Scientist: What is the target?

Colleague: A ferritin-like domain-containing protein from Gemmatimonadota, possibly just one domain of it. The site is a helical surface that includes R20, R21, L23, T24, R27, R31, E54 and R79.

Scientist: The target sequence is: MTEMKELLKHELGDLLYAERRFLTATRKMSREVEDEMVKDRLERHVKETEGQIERLERAFSAIGEKAKGEKCEAAIGLRDEHDSFKSEENPSKPILEAFDLGSGLRMEHYEIAGYRSAIAIAKVLGEEECVTILRESLAEEEDMANFLEKNAHKVLKRVMQKIEG

The binder, a nanobody numbered sequentially along its chain, starts as: QVQLVESGGGLVQAGGSLRLSCAASGIDLIDTDSAWYRQDPGKQRALVARITLISKLDYDDSVKGRFTISRDNAKNTVHLQMNSLKPEDTAVYYCNAFDFWYEEEYWGQGTQVTVSS

Predicted structure:
């Protein structure tokens, strides 16, 4: 690989692959989390992620490329950590909820980094439509990450109360 | 154990309609690309219709306007409404799902559709 546009295509493909897996992860987390505020936000984020997948397809078109997922080992690793935790540690429902908050935060920051990197490359290439499309998705990921961080202490305190019961 | 079970096939006269159903267990179809494929004798399975993870619809040109794919997430089923059937629609139809969480592809056993002239 010797062309910056091929790198951009690769980065969009990595994001597309990851977003398809993170959509299913977000639905799974929404079913596993009992805190109503977090559950509602996760359900809204499912809709946002569907839109992000569609926007990635549009971003490929904007750079004149056919949409193609690129295998993302980080997304697979995050899935494997979740499944391994459940199968090996046999967590109670409250403990699984606490784990999911942390997993969700890792997923959001992985995506934030990915979108920022892709935007930076697209800017250098002068792919202005692609930049505009990706910024909308980046903003949604930043908002979701901020939500989780802002509310983590309150939710974890409620988890502690469930454990004491 | 993941299972896809097709139903609704059979014999129908040209111009008629059939509704194929595929019931899934062991996976949630909302988390998949779900599809119907057909197989003619001696040929590879060919895509007829797909409903993607984000509910986008994709149809083979030969069935556009006649066939409709839909997914019922509450019942965990995917359907193919087949209208204005032609003798060339005769084939074995297979339900297919690709699960993005485990990256696994699943197939049903197939259902015969026969359209008489």
């Amino acid at each position: 690989m010797t062309e910056m546009k091929e790198l951009l295509k690769h980065e969009l493909g990595d994001l597309l692959y990851a977003e398809r897996r993170f959509l299913t992860a977000t639905r799974k987390m929404s079913r596993e989390v009992e805190d109503e505020m977090v559950k509602d936000r996760l359900e809204r984020h499912v809709k946002e992620t569907e839109g992000q997948i569609e926007r990635l397809e549009r971003a490929f078109s904007a750079i004149g490329e056919k949409a193609k997922g690129e295998k993302c080992e980080a997304a697979i690793g995050l899935r494997d950590e979740h499944d391994s935790f459940k199968s090996e540690e046999n967590p109670s429902k409250p403990i699984l909820e606490a784990f999911d908050l942390g997993s969700g935060l890792r997923m959001e920051h992985y995506e934030i980094a990915g979108y920022r990197s892709a935007i930076a490359i697209a800017k250098v290439l002068g792919e202005e439509e692609c930049v505009t499309i990706l910024r909308e998705s980046l903003a949604e990921e930043e908002d979701m990450a901020n939500f989780l961080e802002k509310n983590a202490h309150k939710v974890l305190k409620r988890v502690m109360q469930k454990i004491e019961g | 154990q993941v299972q896809l079970v097709e139903s609704g096939g059979g014999l129908v006269q040209a111009g008629g309609s059939l509704r194929l159903s595929c019931a899934a267990s062991g996976i949630d179809l909302i988390d998949t690309d779900s599809a119907w494929y057909r197989q003619d004798p001696g040929k590879q399975r060919a895509l007829v219709a797909r409903i993607t993870l984000i509910s986008k619809l994709d149809y083979d040109d030969s069935v556009k306007g006649r066939f409709t794919i839909s997914r019922d997430n509450a019942k965990n089923t995917v359907h193919l409404q087949m209208n204005s059937l032609k003798p060339e629609d005769t084939a074995v139809y297979y339900c297919n799902a690709f699960d993005f969480w485990y990256e696994e592809e699943y197939w049903g056993q197939g259902t015969q559709v026969t359209v008489s002239s």

Colleague: Every structure and every gain, loss or tie here is computed, not measured. Each step alters the baseline, the best design so far. Changed residues are always the binder's, and their contact partners are the target's.

Scientist: In CDR1, D31 rests against T24 and forms a salt bridge with R27. Does the D31->A variant hold on more tightly?

Colleague: Seemingly not; its predicted grip loosens. Alanine still meets T24 but loses the bridge, which suggests that a polar group is useful beside R27.

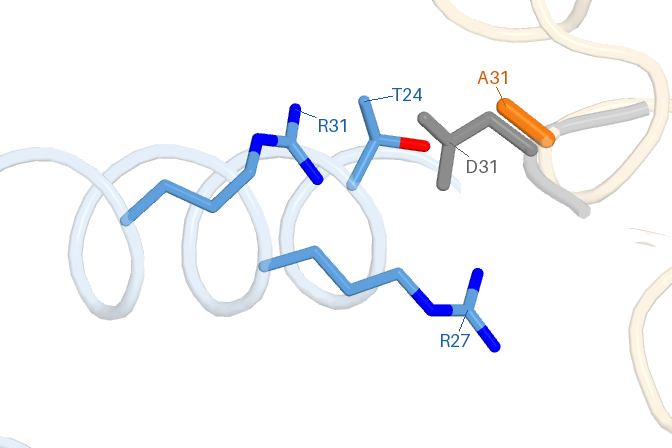
D31->A near target T24, R27 and R31, with the old side chain gray, the new one orange and target residues blue. Throughout, dashed lines are the polar contacts of just the one model drawn; only those that persist from model to model count as bonds in the text.

Scientist: F98, in CDR3, only grazes R21. How would you characterise F98->I?

Colleague: Unfavourable: predicted binding suffers. Isoleucine makes no lasting target contact. So small a loss explains little, and the ring may instead support the loop's shape.

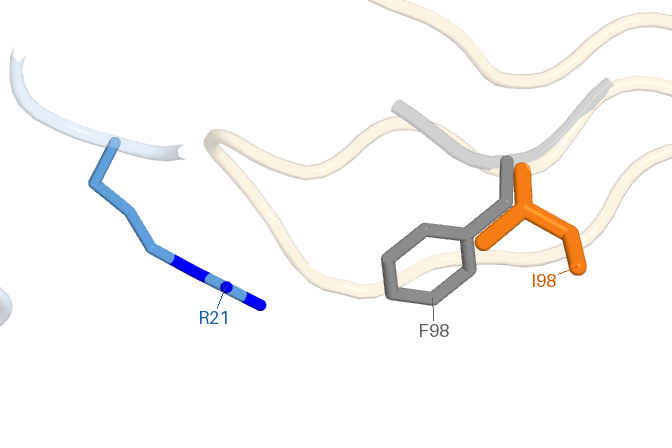
F98->I beside target R21.

Scientist: L53, in CDR2, lies against R20 and L23. F100, in CDR3, leans on R20 and hydrogen-bonds to R21 through the backbone. Is binding better with L53->P and F100->Y?

Colleague: No, it is predicted to be worse. Tyrosine keeps those contacts and also packs against R21, but proline merely brushes L23, R27 and E50, and binder K56 stops packing against target E54. Poorer CDR2 seating is plausible, though neither change is isolated.

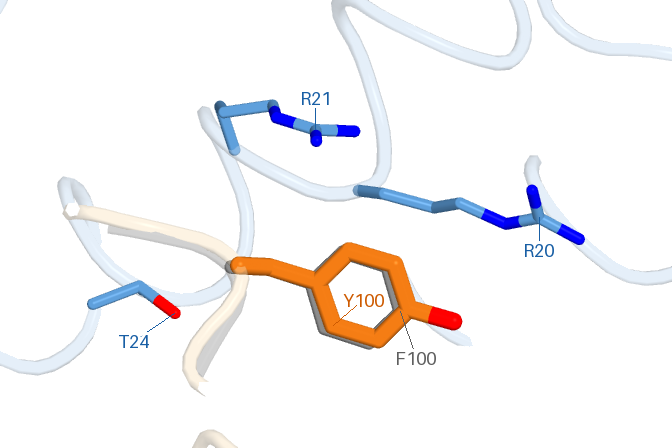
F100->Y with target R20, R21 and T24.

Scientist: D28 bridges to R31, I30 packs and makes a backbone hydrogen bond at R27, and D31 meets T24 and R27. In CDR3, E103 hydrogen-bonds to Y17 and bridges to R21. Do D28->E, I30->T, D31->W and E103->P make the association less stable?

Colleague: Yes, far less stable in the prediction, with no reliable bound arrangement to inspect. Removing acids from both loops beside an arginine-rich surface may contribute, as may tryptophan's bulk or proline's rigidity.

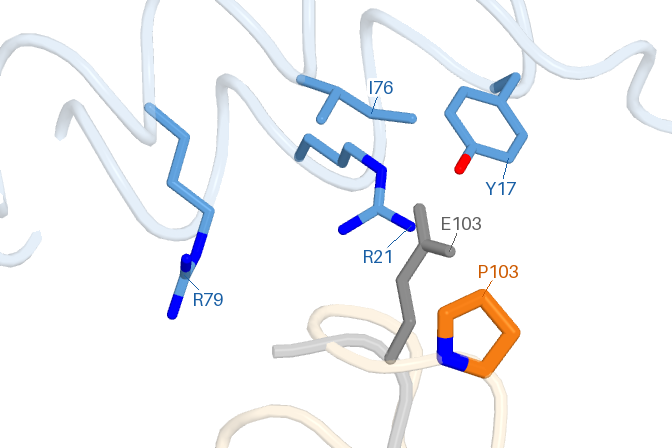
E103->P near target Y17, R21 and R79.

Scientist: L53 covers R20 and L23, while its neighbour I54 nestles against E50, I53 and E54. Do L53->A and I54->M damage binding?

Colleague: They do; modelled binding suffers. Methionine keeps isoleucine's partners, while alanine gives up its packing and makes a backbone hydrogen bond to R27. Losing nonpolar cover over target L23 may be the cost.

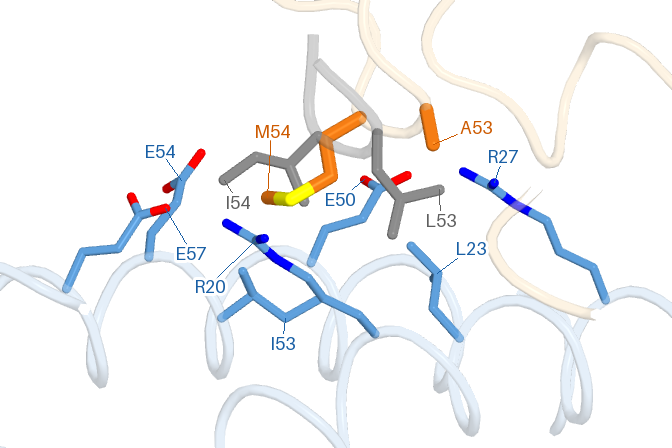
L53->A and I54->M with target R20, L23, R27, E50, I53 and E54.

Scientist: Back to F98 and its faint touch on R21. Does F98->A tighten the hold?

Colleague: Seemingly not; the computed grip loosens. Alanine has no stable target contact. Elsewhere, binder D31 gains a bridge to R31 and L53 a backbone bond to R27, while K56 loses its packing on E54. These distant shifts fit a structural role for the ring.

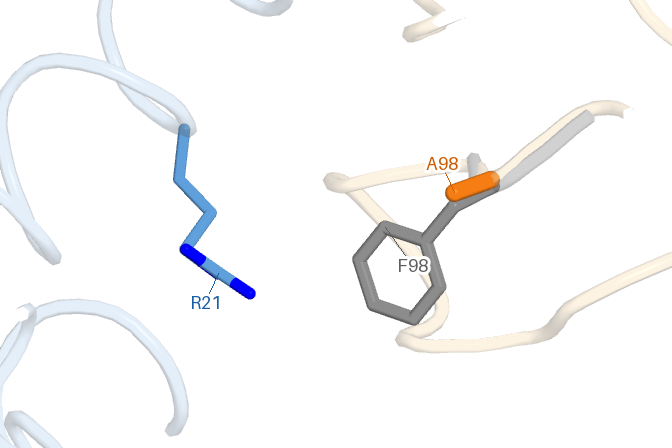
F98->A beside target R21.

Scientist: D31 meets T24 and bridges to R27; E103 bonds to Y17 and both packs against and bridges to R21. What is the effect of D31->N with E103->D?

Colleague: Favourable: predicted binding improves, and this becomes the baseline. Asparagine keeps T24 without the bridge, so this design manages without a charge there. The shorter acid at 103 keeps Y17 and bridges to both R21 and R79. That placement may explain the gain, but the changes come together.

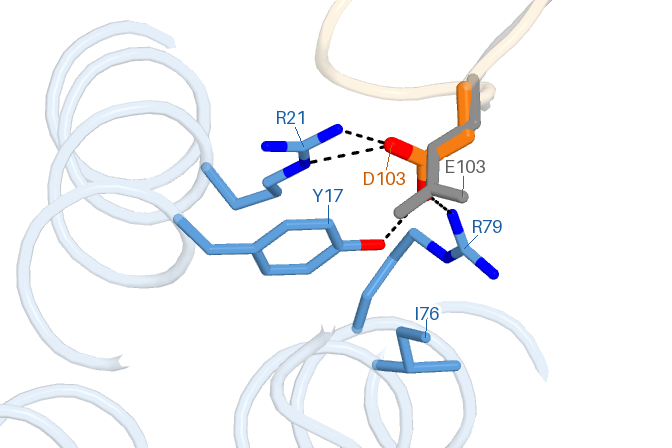
E103->D with target Y17, R21 and R79.

Scientist: F100 now packs against R20 and R21, with a backbone bond to R21, and D103 links Y17, R21 and R79. Is binding better with F100->Y and D103->N?

Colleague: No, about the same by prediction, so the baseline stays. Tyrosine keeps the packing without the backbone bond, and asparagine hydrogen-bonds to Y17 and R21. Neutral polar contacts may partly substitute for salt bridges, or the changes may offset each other.

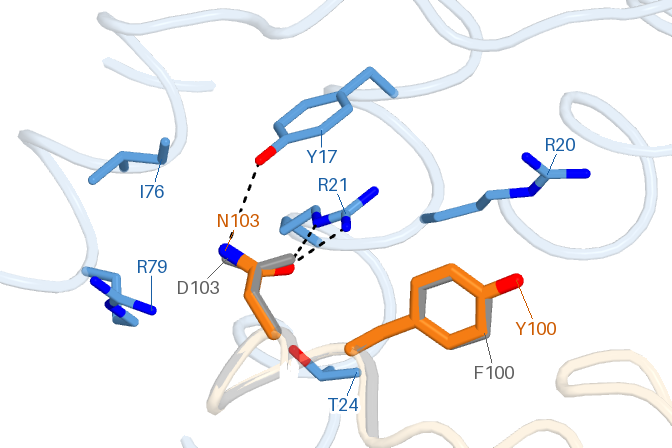
F100->Y and D103->N with target Y17, R20, R21 and R79.

Scientist: I54 sits against E50, I53 and E54, and F100 against R20 and R21. Do I54->S and F100->Q destabilise the association?

Colleague: Yes, the modelled association becomes far less stable. Serine no longer reaches E54, and glutamine trades packing for hydrogen bonds to both arginines. Binder D33 gains a bridge to R20, but polar contacts apparently cannot replace the lost nonpolar surface.

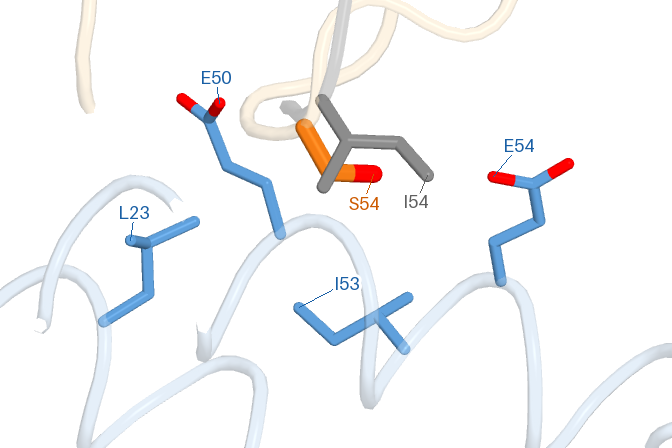
I54->S with target L23, E50, I53 and E54.

Scientist: L53 contacts R20 and L23, and F100 contacts R20 and R21. Do L53->V and F100->L harm binding?

Colleague: They don't; predicted binding is stable, and the baseline is unchanged. Valine keeps L23 and adds a backbone bond to R27, leucine keeps R20, and binder D33 bridges to R20. Somewhat smaller hydrophobic residues seem adequate, perhaps because an arginine's carbon chain can pack against leucine as well as against a ring.

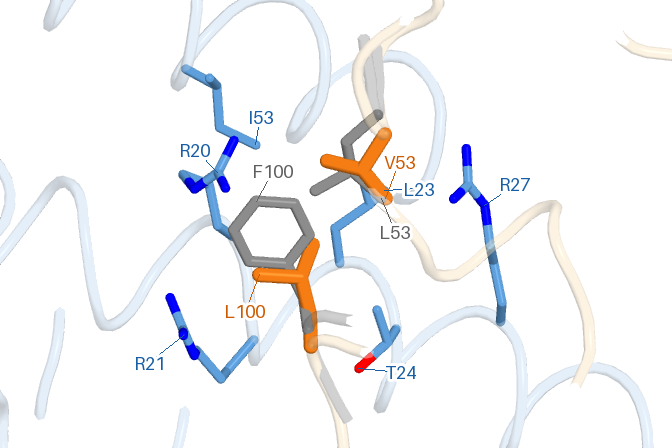
L53->V and F100->L with target R20, R21, L23 and R27.

Scientist: W101, in CDR3, spreads over T24, A25, K28, R79 and D83, with a backbone bond to R79. Does W101->G hold on more tightly?

Colleague: Seemingly yes; the predicted grip tightens, making this the baseline. Glycine keeps only the backbone bond, while binder N31 gains a hydrogen bond to R27. The contacts alone hardly explain it. Perhaps the large ring prevents the loops from settling well.

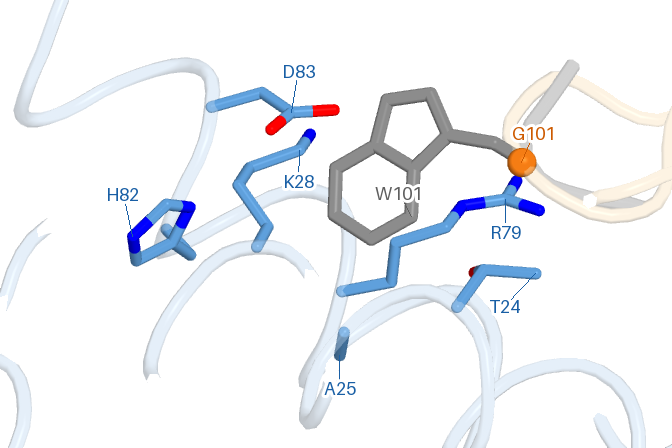
W101->G with target T24, A25, K28, R79 and D83.

Scientist: L53 still lies on R20 and L23. F100 packs against R20 and R21, its backbone bond now going to R79. How would you characterise L53->F with F100->Y?

Colleague: Strongly unfavourable: computed binding suffers greatly. Phenylalanine adds contacts with T24, R27 and target I53, but tyrosine's backbone bond shifts to R21, and binder D103 loses its bridge to R79. Tyrosine appeared in a neutral pair earlier, so crowding at 53 is a reasonable, unproven suspect.

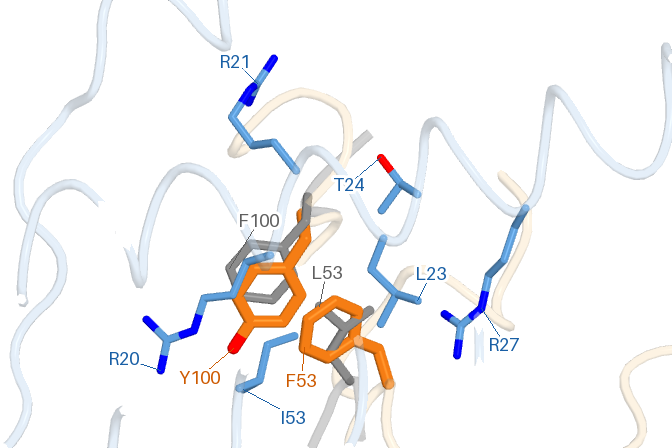
L53->F and F100->Y with target R20, R21, L23, T24, R27 and I53.

Scientist: N31 meets T24 and hydrogen-bonds to R27; F100 contacts R20, R21 and R79. Is binding better with N31->Y and F100->D?

Colleague: No, far worse in the prediction, and no trustworthy pose emerges. Tyrosine may be too bulky at 31, and aspartate, despite the nearby arginines, removes a hydrophobic surface at 100. Either could be responsible.

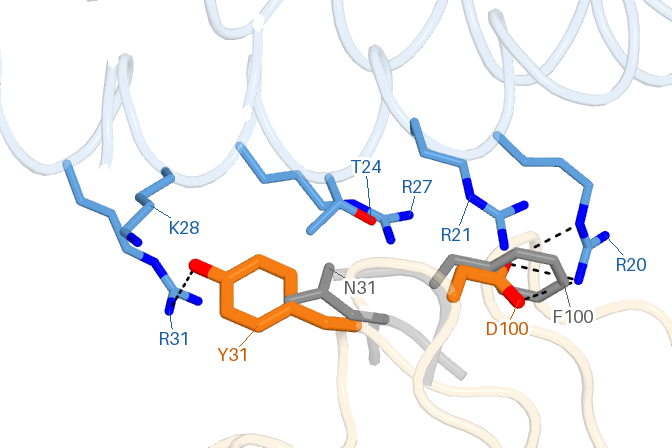
N31->Y and F100->D near target R20, R21, T24 and R27.

Scientist: D28 now barely reaches R31, N31 meets T24 and R27, S34 in CDR1 has no regular partner, and G101 makes a backbone bond to R79. Do D28->I, N31->D, S34->M and G101->Y make the association less stable?

Colleague: Yes, it is predicted to be less stable. Isoleucine only skims R31, methionine finds no partner, and aspartate restores the R27 bridge. Tyrosine fills much of tryptophan's former place. The loss fits a penalty for bulk at 101, without isolating it.

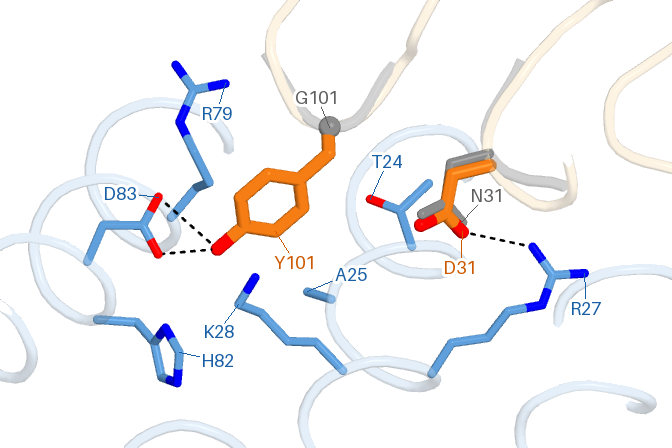
N31->D and G101->Y with target T24, R27, K28, R79 and D83.

Scientist: D28 grazes R31, I30 packs and makes a backbone bond at R27, and F100 contacts R20, R21 and R79. Y102, in CDR3, lightly touches K28, R79 and D83. Do D28->E, I30->E, F100->L and Y102->G damage binding?

Colleague: They don't; predicted binding improves, and all are carried forward. E28 bridges to R31, while E30 keeps isoleucine's contacts and bridges to R27 and R31. Leucine retains R20 and the R79 backbone bond, glycine just brushes R79, and binder D33 bridges to R20. Long acids reaching the arginines plausibly help, though no change can be credited alone.

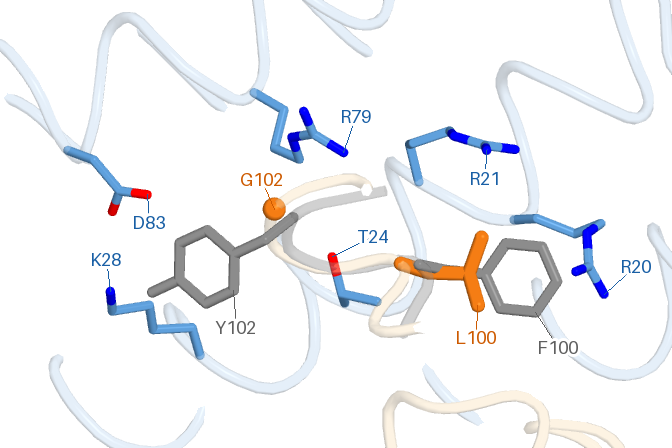
F100->L and Y102->G with target R20, R21, K28, R79 and D83.

Scientist: Which design is best overall?

Colleague: That one, predicted to bind far better than the start. It carries D28->E, I30->E, D31->N, F100->L, W101->G, Y102->G and E103->D.

Its sequence is: QVQLVESGGGLVQAGGSLRLSCAASGIELENTDSAWYRQDPGKQRALVARITLISKLDYDDSVKGRFTISRDNAKNTVHLQMNSLKPEDTAVYYCNAFDLGGDEEYWGQGTQVTVSS

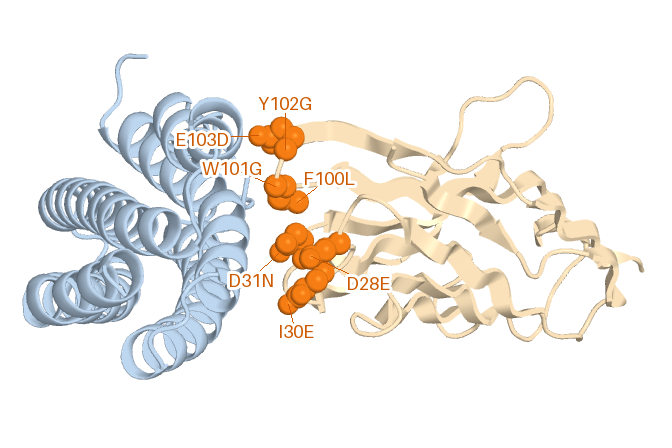
The final complex, target pale blue and binder pale orange, with side chains that differ from the start as orange spheres.

Scientist: So what does this target want from a binder?

Colleague: The predictions favour well-placed acids facing its charges: binder E28 and E30 at R31 and R27, D33 at R20, and D103 between R21 and R79. Binder K56 pairs with target E57, and a small polar residue at 31 suits T24 and R27.

They also favour medium-sized hydrophobic residues at 53 and 54, against target L23 and I53, leucine or phenylalanine at 100 against R20, and phenylalanine at 98. Glycine at 101, the only gain isolated to a single change, keeps the backbone bond to R79.

They argue against large rings at 101 and, on evidence from combined changes, against rings at 31 or 53, alanine or proline at 53, and serine at 54 or glutamine or aspartate at 100. More contacts do not reliably mean better predicted binding.